Client: A phenylalanine flanked by acidic residues stands out at this site on the target, a Flavobacterium DUF4348 domain-containing protein.

Target sequence: MKKYFLMFFVLIASLSSASYAQNTKTTVEDFNIFFDKFNSDSKFQVSRVIFPLKYQVNNEDFELTDYTMSKDKYKVLTLNRKSDEKYLKRTLSIKKHKATLQQRGLDNGIYVDYIFELKDNKWFLKTWIDQST

Starting nanobody: QVQLVESGGGLVQAGGSLRLSCAASGINLKKYFMAWYRQDPGKQRALVARIGRKGRTFYDDSVKGRFTISRDNAKNTVHLQMNSLKPEDTAVYYCNAIYRSTRERYWGQGTQVTVSS

Backbone model:
Amino acid sequence: MKKYFLMFFVLIASLSSASYAQNTKTTVEDFNIFFDKFNSDSKFQVSRVIFPLKYQVNNEDFELTDYTMSKDKYKVLTLNRKSDEKYLKRTLSIKKHKATLQQRGLDNGIYVDYIFELKDNKWFLKTWIDQST
Amino acid sequence: QVQLVESGGGLVQAGGSLRLSCAASGINLKKYFMAWYRQDPGKQRALVARIGRKGRTFYDDSVKGRFTISRDNAKNTVHLQMNSLKPEDTAVYYCNAIYRSTRERYWGQGTQVTVSS
């Protein structure tokens, strides 16, 4: 199986730049730095979820069914736990305005896409699509 | 006693086709989600294709357009039609039955597929 791994950094707008006009611009948040904090700080995670959180789960016919979750019902996620790698493979795809974390089960039916969106130079969890069995 | 028995594997040249079959006994496949997984040497099994109880299919991106999963509930069988085979398709292929509400799972013994260049 070919491993898809593509990482784009938009951090070239480093604040160390000599361009004086860039001192007024917000630096685009690095996804990997965001993702580490997202998984380690529950208050930060909640502040970076788009509520009401819309997500999809397949039914018994593999048709995607829409669900919503209010902030008060949200359960904190940990999407970078190393011990889980015994049971799933993660593939991260970072594009200019969208990042997708794919989780694919090893010897099991896990099949989830977590979709992050860049809004106002900050990353947010927008949704996930759970097609697990 | 539940058994899933795969057949139809073998050696084929690149560009060729194989049809894998999975025959079940001891369960009624119409109640189960069915899947094909593959195991590369030294690795765990990863999803190739799955089919729901009413026939809706899903494919891993690596096989989409080349492989077709189907079920015949009357014969209690599931098939994987593998077209346009590539050397990277070489693996042991496993049939898998899942009762989603309880997450009960059954595996077959596997069948070897080898694609020569």

Consultant: That is target Phe62, numbering each chain sequentially rather than by an antibody scheme. All structures and outcomes here are computed, with no experiment to confirm them.

Client: The first trial is p.Phe58Trp/p.Tyr59Ser in the binder's CDR2 loop. Phe58 rests against target Tyr111; Tyr59 has no steady contact. Can this variant out-bind the starting baseline?

Consultant: No, it is predicted to fall far short. No reliable pose emerges, so contacts cannot explain why.

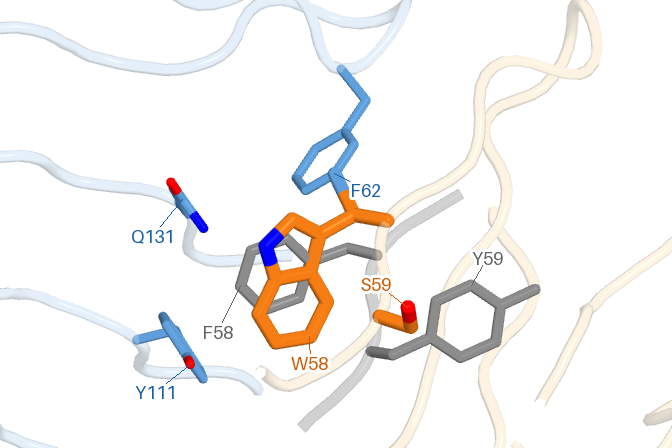
Changes p.Phe58Trp/p.Tyr59Ser, old side chains gray and new orange, with target Phe62, Tyr111 and Gln131 in blue. In every panel, a dashed line is a polar contact in that particular model; some don't hold up in repeat predictions, and the text doesn't count them.

Client: In CDR2, Arg50 touches target Phe62, Gln131 and Thr133, while Arg56 touches Asp61 and Phe62 and salt-bridges Glu63. Does p.Arg50Asp/p.Arg56Lys weaken binding?

Consultant: No, it strengthens predicted binding and becomes the baseline. Both new residues contact only target Phe62. Shorter side chains may fit better around that ring.

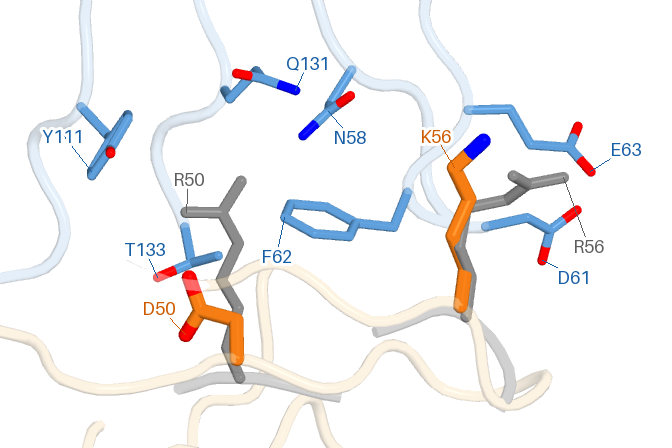
Changes p.Arg50Asp/p.Arg56Lys with target Phe62, Glu63 and Gln131.

Client: CDR2's Gly52 grazes target Phe62, and Phe58 now meets Tyr111 and Gln131. Is p.Gly52Ala/p.Phe58Gln a stronger binder or a weaker one?

Consultant: Stronger, as modelled, and both changes carry forward. Ala52 nestles against target Asp61 and Phe62; Gln58 touches Phe62 and Tyr111 and hydrogen-bonds to Gln131's backbone. Binder Lys56, Tyr59 and Asp61 also gain hydrogen bonds. Either the added methyl or the polar amide could be responsible.

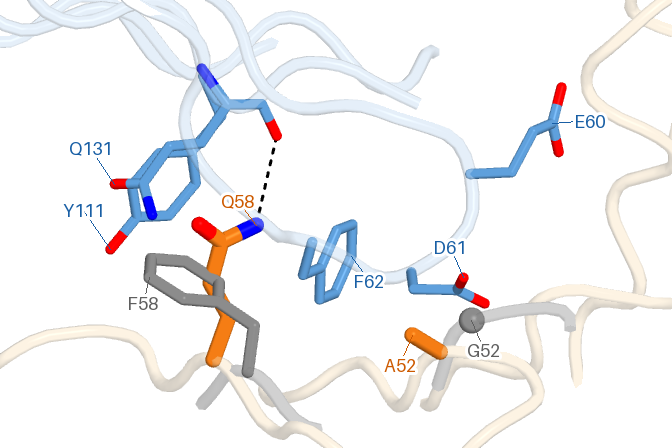
Changes p.Gly52Ala/p.Phe58Gln with target Asp61, Phe62, Tyr111 and Gln131.

Client: CDR2's Lys54 salt-bridges target Asp61, and CDR3's Arg103 brushes Thr133. Does p.Lys54Arg/p.Arg103Glu give the target a stronger partner?

Consultant: No, a weaker one in the predictions. Arg54 keeps the bridge, but Glu103 has no steady contact and binder Arg105 loses a hydrogen bond to Thr133. Added negative charge may suit this acidic site poorly.

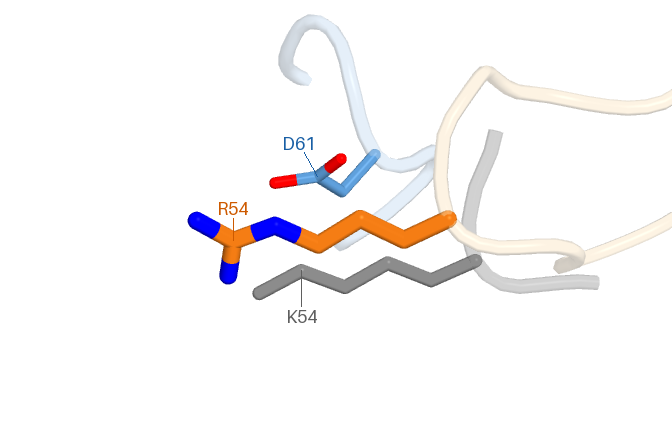
Change p.Lys54Arg with target Asp61.

Client: CDR1's Phe33 lies against target Glu60, Phe62 and Thr133; CDR3's Arg105 touches Asn108 and hydrogen-bonds to Thr133. Does p.Phe33Thr/p.Arg105Asn hold on more tightly?

Consultant: Seemingly not; its predicted grip stays similar, so the baseline stands. Thr33 retains target Phe62 and Thr133, while Asn105 disengages. Neither old side chain seems indispensable, though the changes could offset each other.

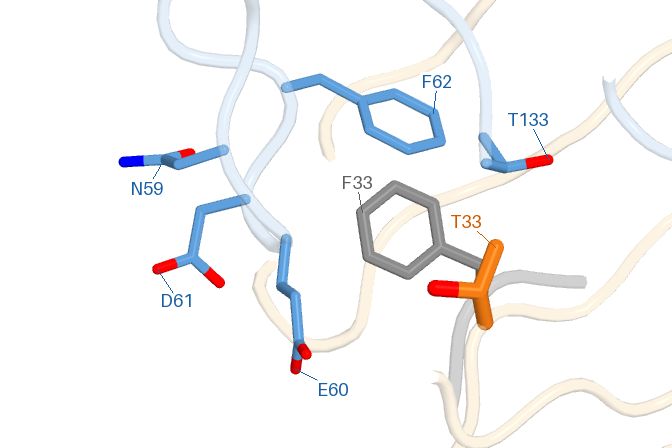
Change p.Phe33Thr with target Glu60, Phe62 and Thr133.

Client: In CDR3, Ser101 skims target Glu60, and Arg105 holds Asn108 and Thr133. Can p.Ser101Asp/p.Arg105Thr out-bind the baseline?

Consultant: No, its computed binding falls far short. Thr105 loses those contacts, and Asp101 puts a negative charge beside target Glu60. Since losing Arg105 is tolerated in the previous trial, repulsion seems the likelier cause.

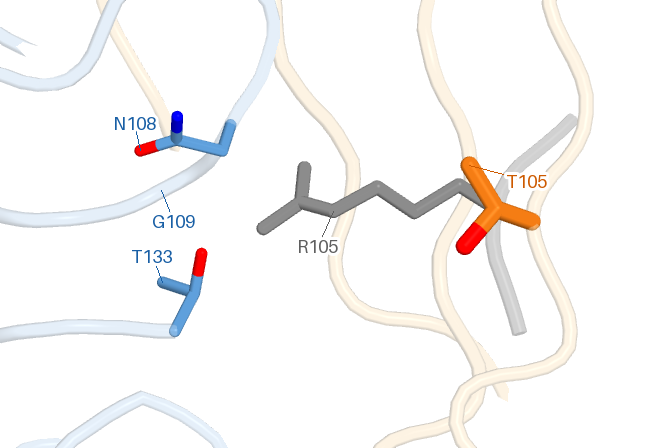
Change p.Arg105Thr with target Asn108 and Thr133.

Client: Binder Asp50 sits against target Phe62. Does the reversion p.Asp50Arg weaken binding?

Consultant: Yes, it is predicted to. Arginine adds contacts with target Tyr111 and Gln131, but binder framework residues Gln44 and Arg45 lose hydrogen bonds to target Asp107. The longer side chain may shift the binder, gaining locally at a greater cost elsewhere.

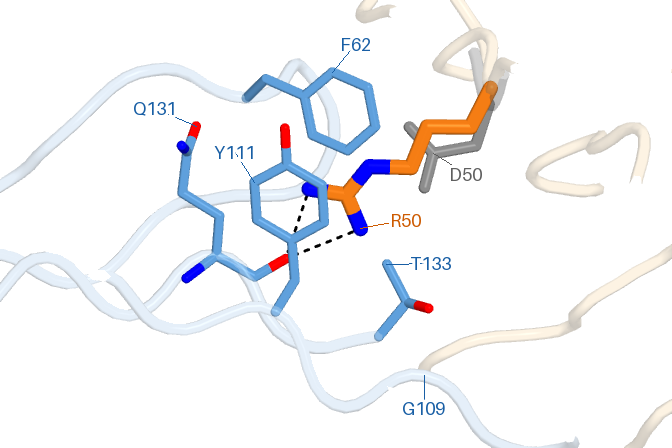
Change p.Asp50Arg with target Phe62, Tyr111 and Gln131.

Client: Binder Phe33 contacts target Glu60, Phe62 and Thr133; CDR2's Ile51 hardly reaches Phe62. Which describes p.Phe33Pro/p.Ile51Met: stronger or weaker?

Consultant: Far weaker, by prediction. Pro33 keeps only target Phe62, Met51 stays peripheral, and binder Arg53 loses its salt bridge to Glu60. Proline's constrained backbone may distort CDR1.

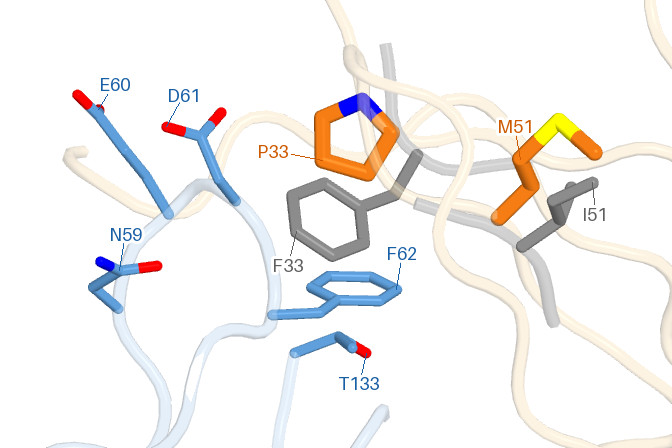
Changes p.Phe33Pro/p.Ile51Met with target Glu60, Phe62 and Thr133.

Client: Binder Phe33 has those same partners, and Gln58 meets target Phe62, Tyr111 and Gln131. Would p.Phe33Ala/p.Gln58Glu make a stronger partner?

Consultant: No, a much weaker one is predicted, without a trustworthy pose. Lost packing and added negative charge are only guesses at the cause.

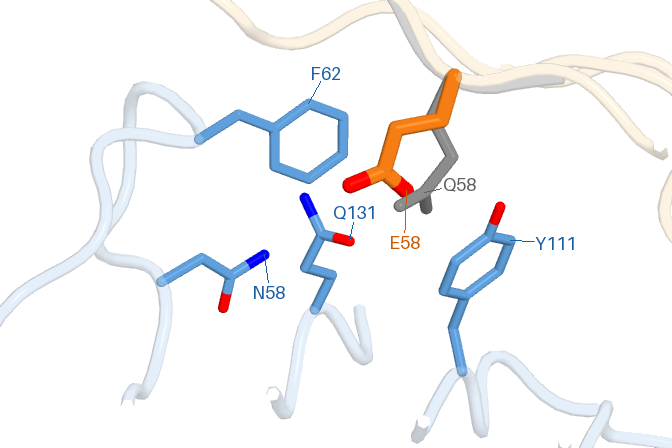
Change p.Gln58Glu, laid onto the baseline pose, with target Phe62, Tyr111 and Gln131.

Client: Binder Gln58 hydrogen-bonds to target Gln131's backbone, and Arg105 to Thr133. Does p.Gln58His/p.Arg105Asn grip more tightly?

Consultant: Seemingly not; its modelled grip loosens greatly. His58 still touches target Phe62 and Tyr111 but lacks the hydrogen bond, and Asn105 has no steady partner. Asn105 also appears in the earlier tie, so suspicion falls on histidine.

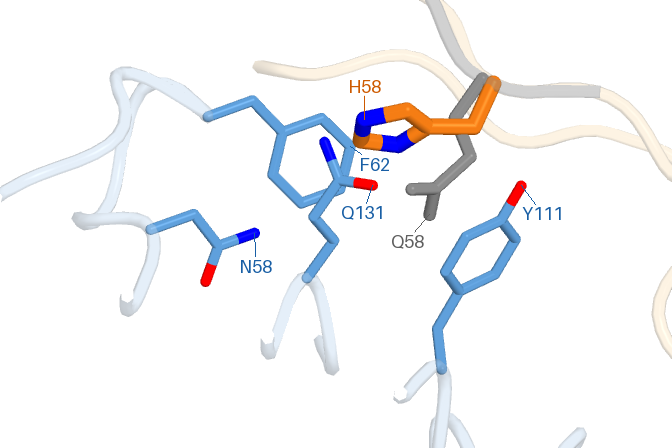
Change p.Gln58His with target Phe62, Tyr111 and Gln131.

Client: Can p.Phe33Ile, replacing the binder ring that touches target Glu60, Phe62 and Thr133, out-bind the baseline?

Consultant: Yes, it is predicted to, and it becomes the baseline. Ile33 keeps the same partners. Binder Gln58's hydrogen bond moves to target Gln131's side chain, and Tyr59 loses its bond to Tyr111. The contacts don't clearly explain the gain; a compact, branched shape may fit well, consistent with threonine being tolerated.

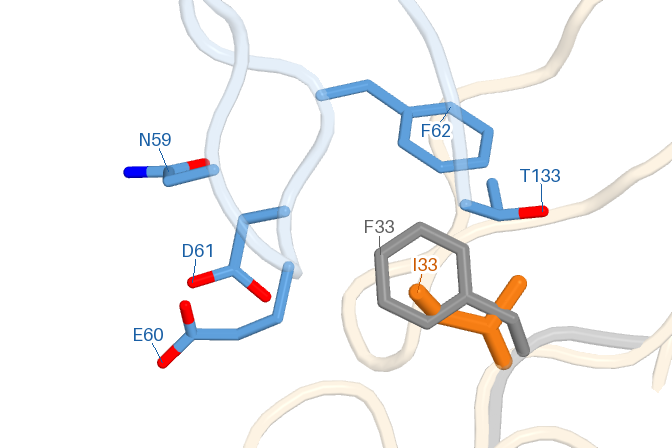
Change p.Phe33Ile with target Glu60, Phe62 and Thr133.

Client: In CDR2, Arg53 salt-bridges target Glu60, and Tyr59 just brushes Tyr111. Does p.Arg53Lys/p.Tyr59Asp weaken binding?

Consultant: No, predicted binding looks unaffected, and the baseline stays. Lys53 keeps the bridge and adds a backbone hydrogen bond to Glu60, while Asp59 remains marginal. Either positive side chain seems to serve at 53.

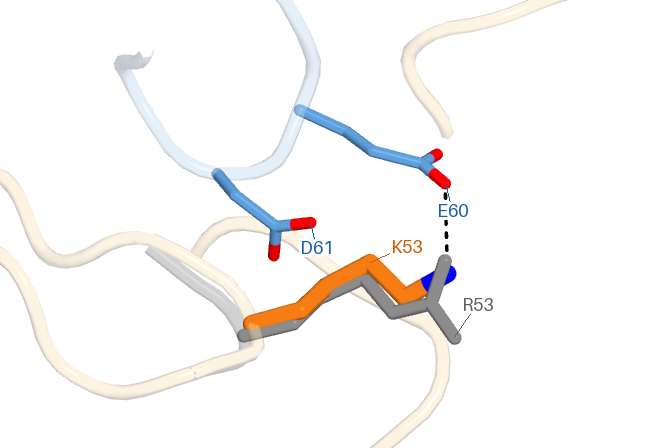
Change p.Arg53Lys with target Glu60 and Asp61.

Client: CDR2's Thr57 grazes target Phe62; binder Arg105 still meets Asn108 and Thr133. Is p.Thr57Tyr/p.Arg105Leu stronger or weaker?

Consultant: Weaker, as computed. Tyr57 hardly engages, Leu105 loses contact, and binder Lys56 and Gln58 lose hydrogen bonds. Leucine's side chain cannot hydrogen-bond to target Thr133, which may contribute.

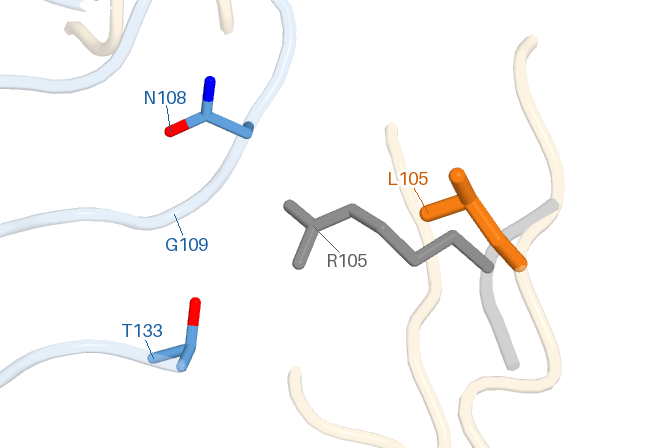
Change p.Arg105Leu with target Asn108 and Thr133.

Client: Binder Asp50 touches target Phe62, and Lys54 pairs with target Asp61. Does p.Asp50Leu/p.Lys54Phe offer a stronger partner?

Consultant: No, a far weaker one in the predictions. Leu50 still meets Phe62, but Phe54 cannot form the salt bridge, and framework contacts with target Lys86 and Asn108 are lost. These positions may prefer charge to hydrophobic bulk.

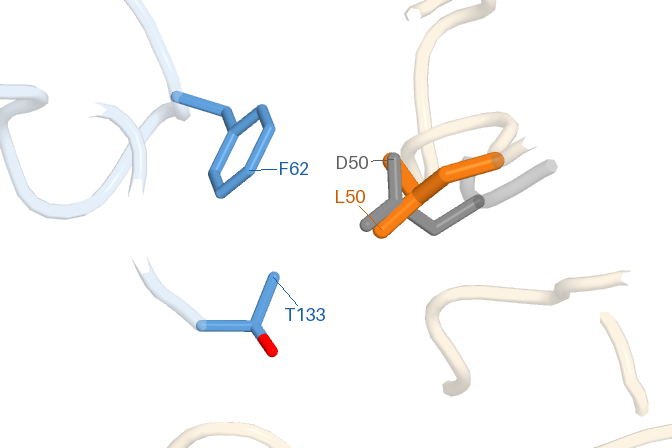
Change p.Asp50Leu with target Phe62 and Thr133.

Client: Binder Asp50 rests on target Phe62; CDR3's Arg100 hydrogen-bonds to target Asn58 and lies along Asn59 and Glu60. Does p.Asp50Gln/p.Arg100Ile hold on more tightly?

Consultant: Seemingly not; its predicted grip loosens sharply. Both new residues reach target Thr133, but the bonds to Asn58 vanish, as do framework bonds to target Lys86 and Asn108. Those losses probably outweigh the gains, though neither change is isolated.

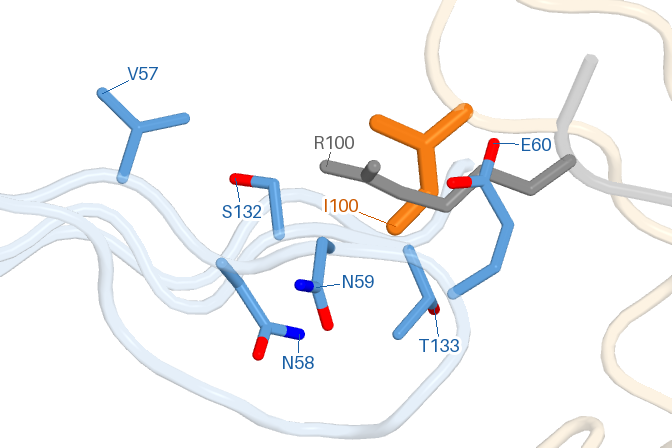
Change p.Arg100Ile with target Asn58, Asn59, Glu60 and Thr133.

Client: Binder Thr57 only skims target Phe62. Can p.Thr57Tyr alone out-bind the baseline?

Consultant: No, it is predicted to tie and is not kept. Tyr57 is just as peripheral, which points to Leu105 as the liability in their earlier pairing.

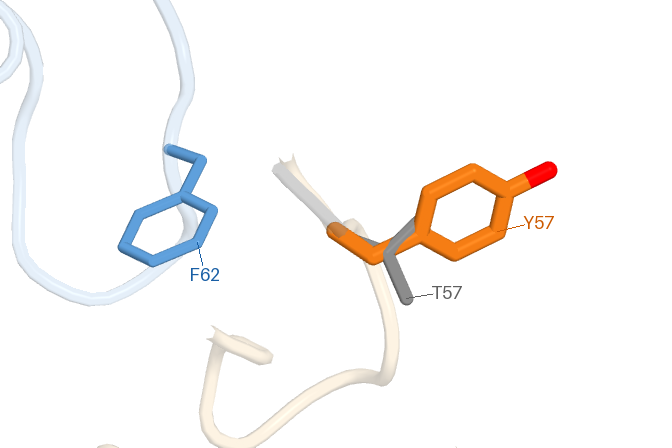
Change p.Thr57Tyr with target Phe62.

Client: Which design is best overall?

Consultant: The one carrying p.Phe33Ile/p.Arg50Asp/p.Gly52Ala/p.Arg56Lys/p.Phe58Gln. Its interface is confidently modelled, and its predicted binding is far better than the start's.

Final sequence: QVQLVESGGGLVQAGGSLRLSCAASGINLKKYIMAWYRQDPGKQRALVADIARKGKTQYDDSVKGRFTISRDNAKNTVHLQMNSLKPEDTAVYYCNAIYRSTRERYWGQGTQVTVSS

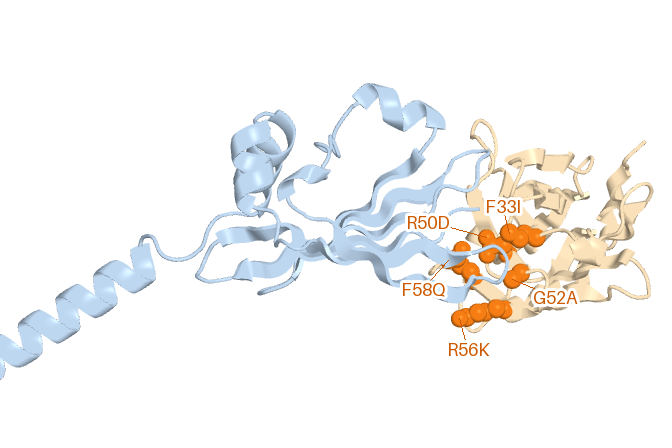
The final complex, target pale blue and binder pale orange, with side chains that differ from the start as orange spheres.

Client: What does this target want from a binder?

Consultant: Around target Phe62, the predictions favor branched Ile33, short Asp50, small Ala52 and Lys56, with Gln58 hydrogen-bonding to target Gln131. Only the preferences at 33 and 50 rest on single changes.

They also favor keeping positive charges at binder 53 and 54 opposite target Glu60 and Asp61, and Arg100 against target Asn58. Framework residues Tyr37, Gln44, Arg45 and Trp107, never varied here, hold the target's Asp107–Asn108 loop.

Arginine at binder 50 is disfavored. Paired changes also suggest avoiding acids at 101 and 103, proline or alanine at 33, aromatic or acidic residues at 58, and hydrophobic replacements at 50, 54, 100 and 105.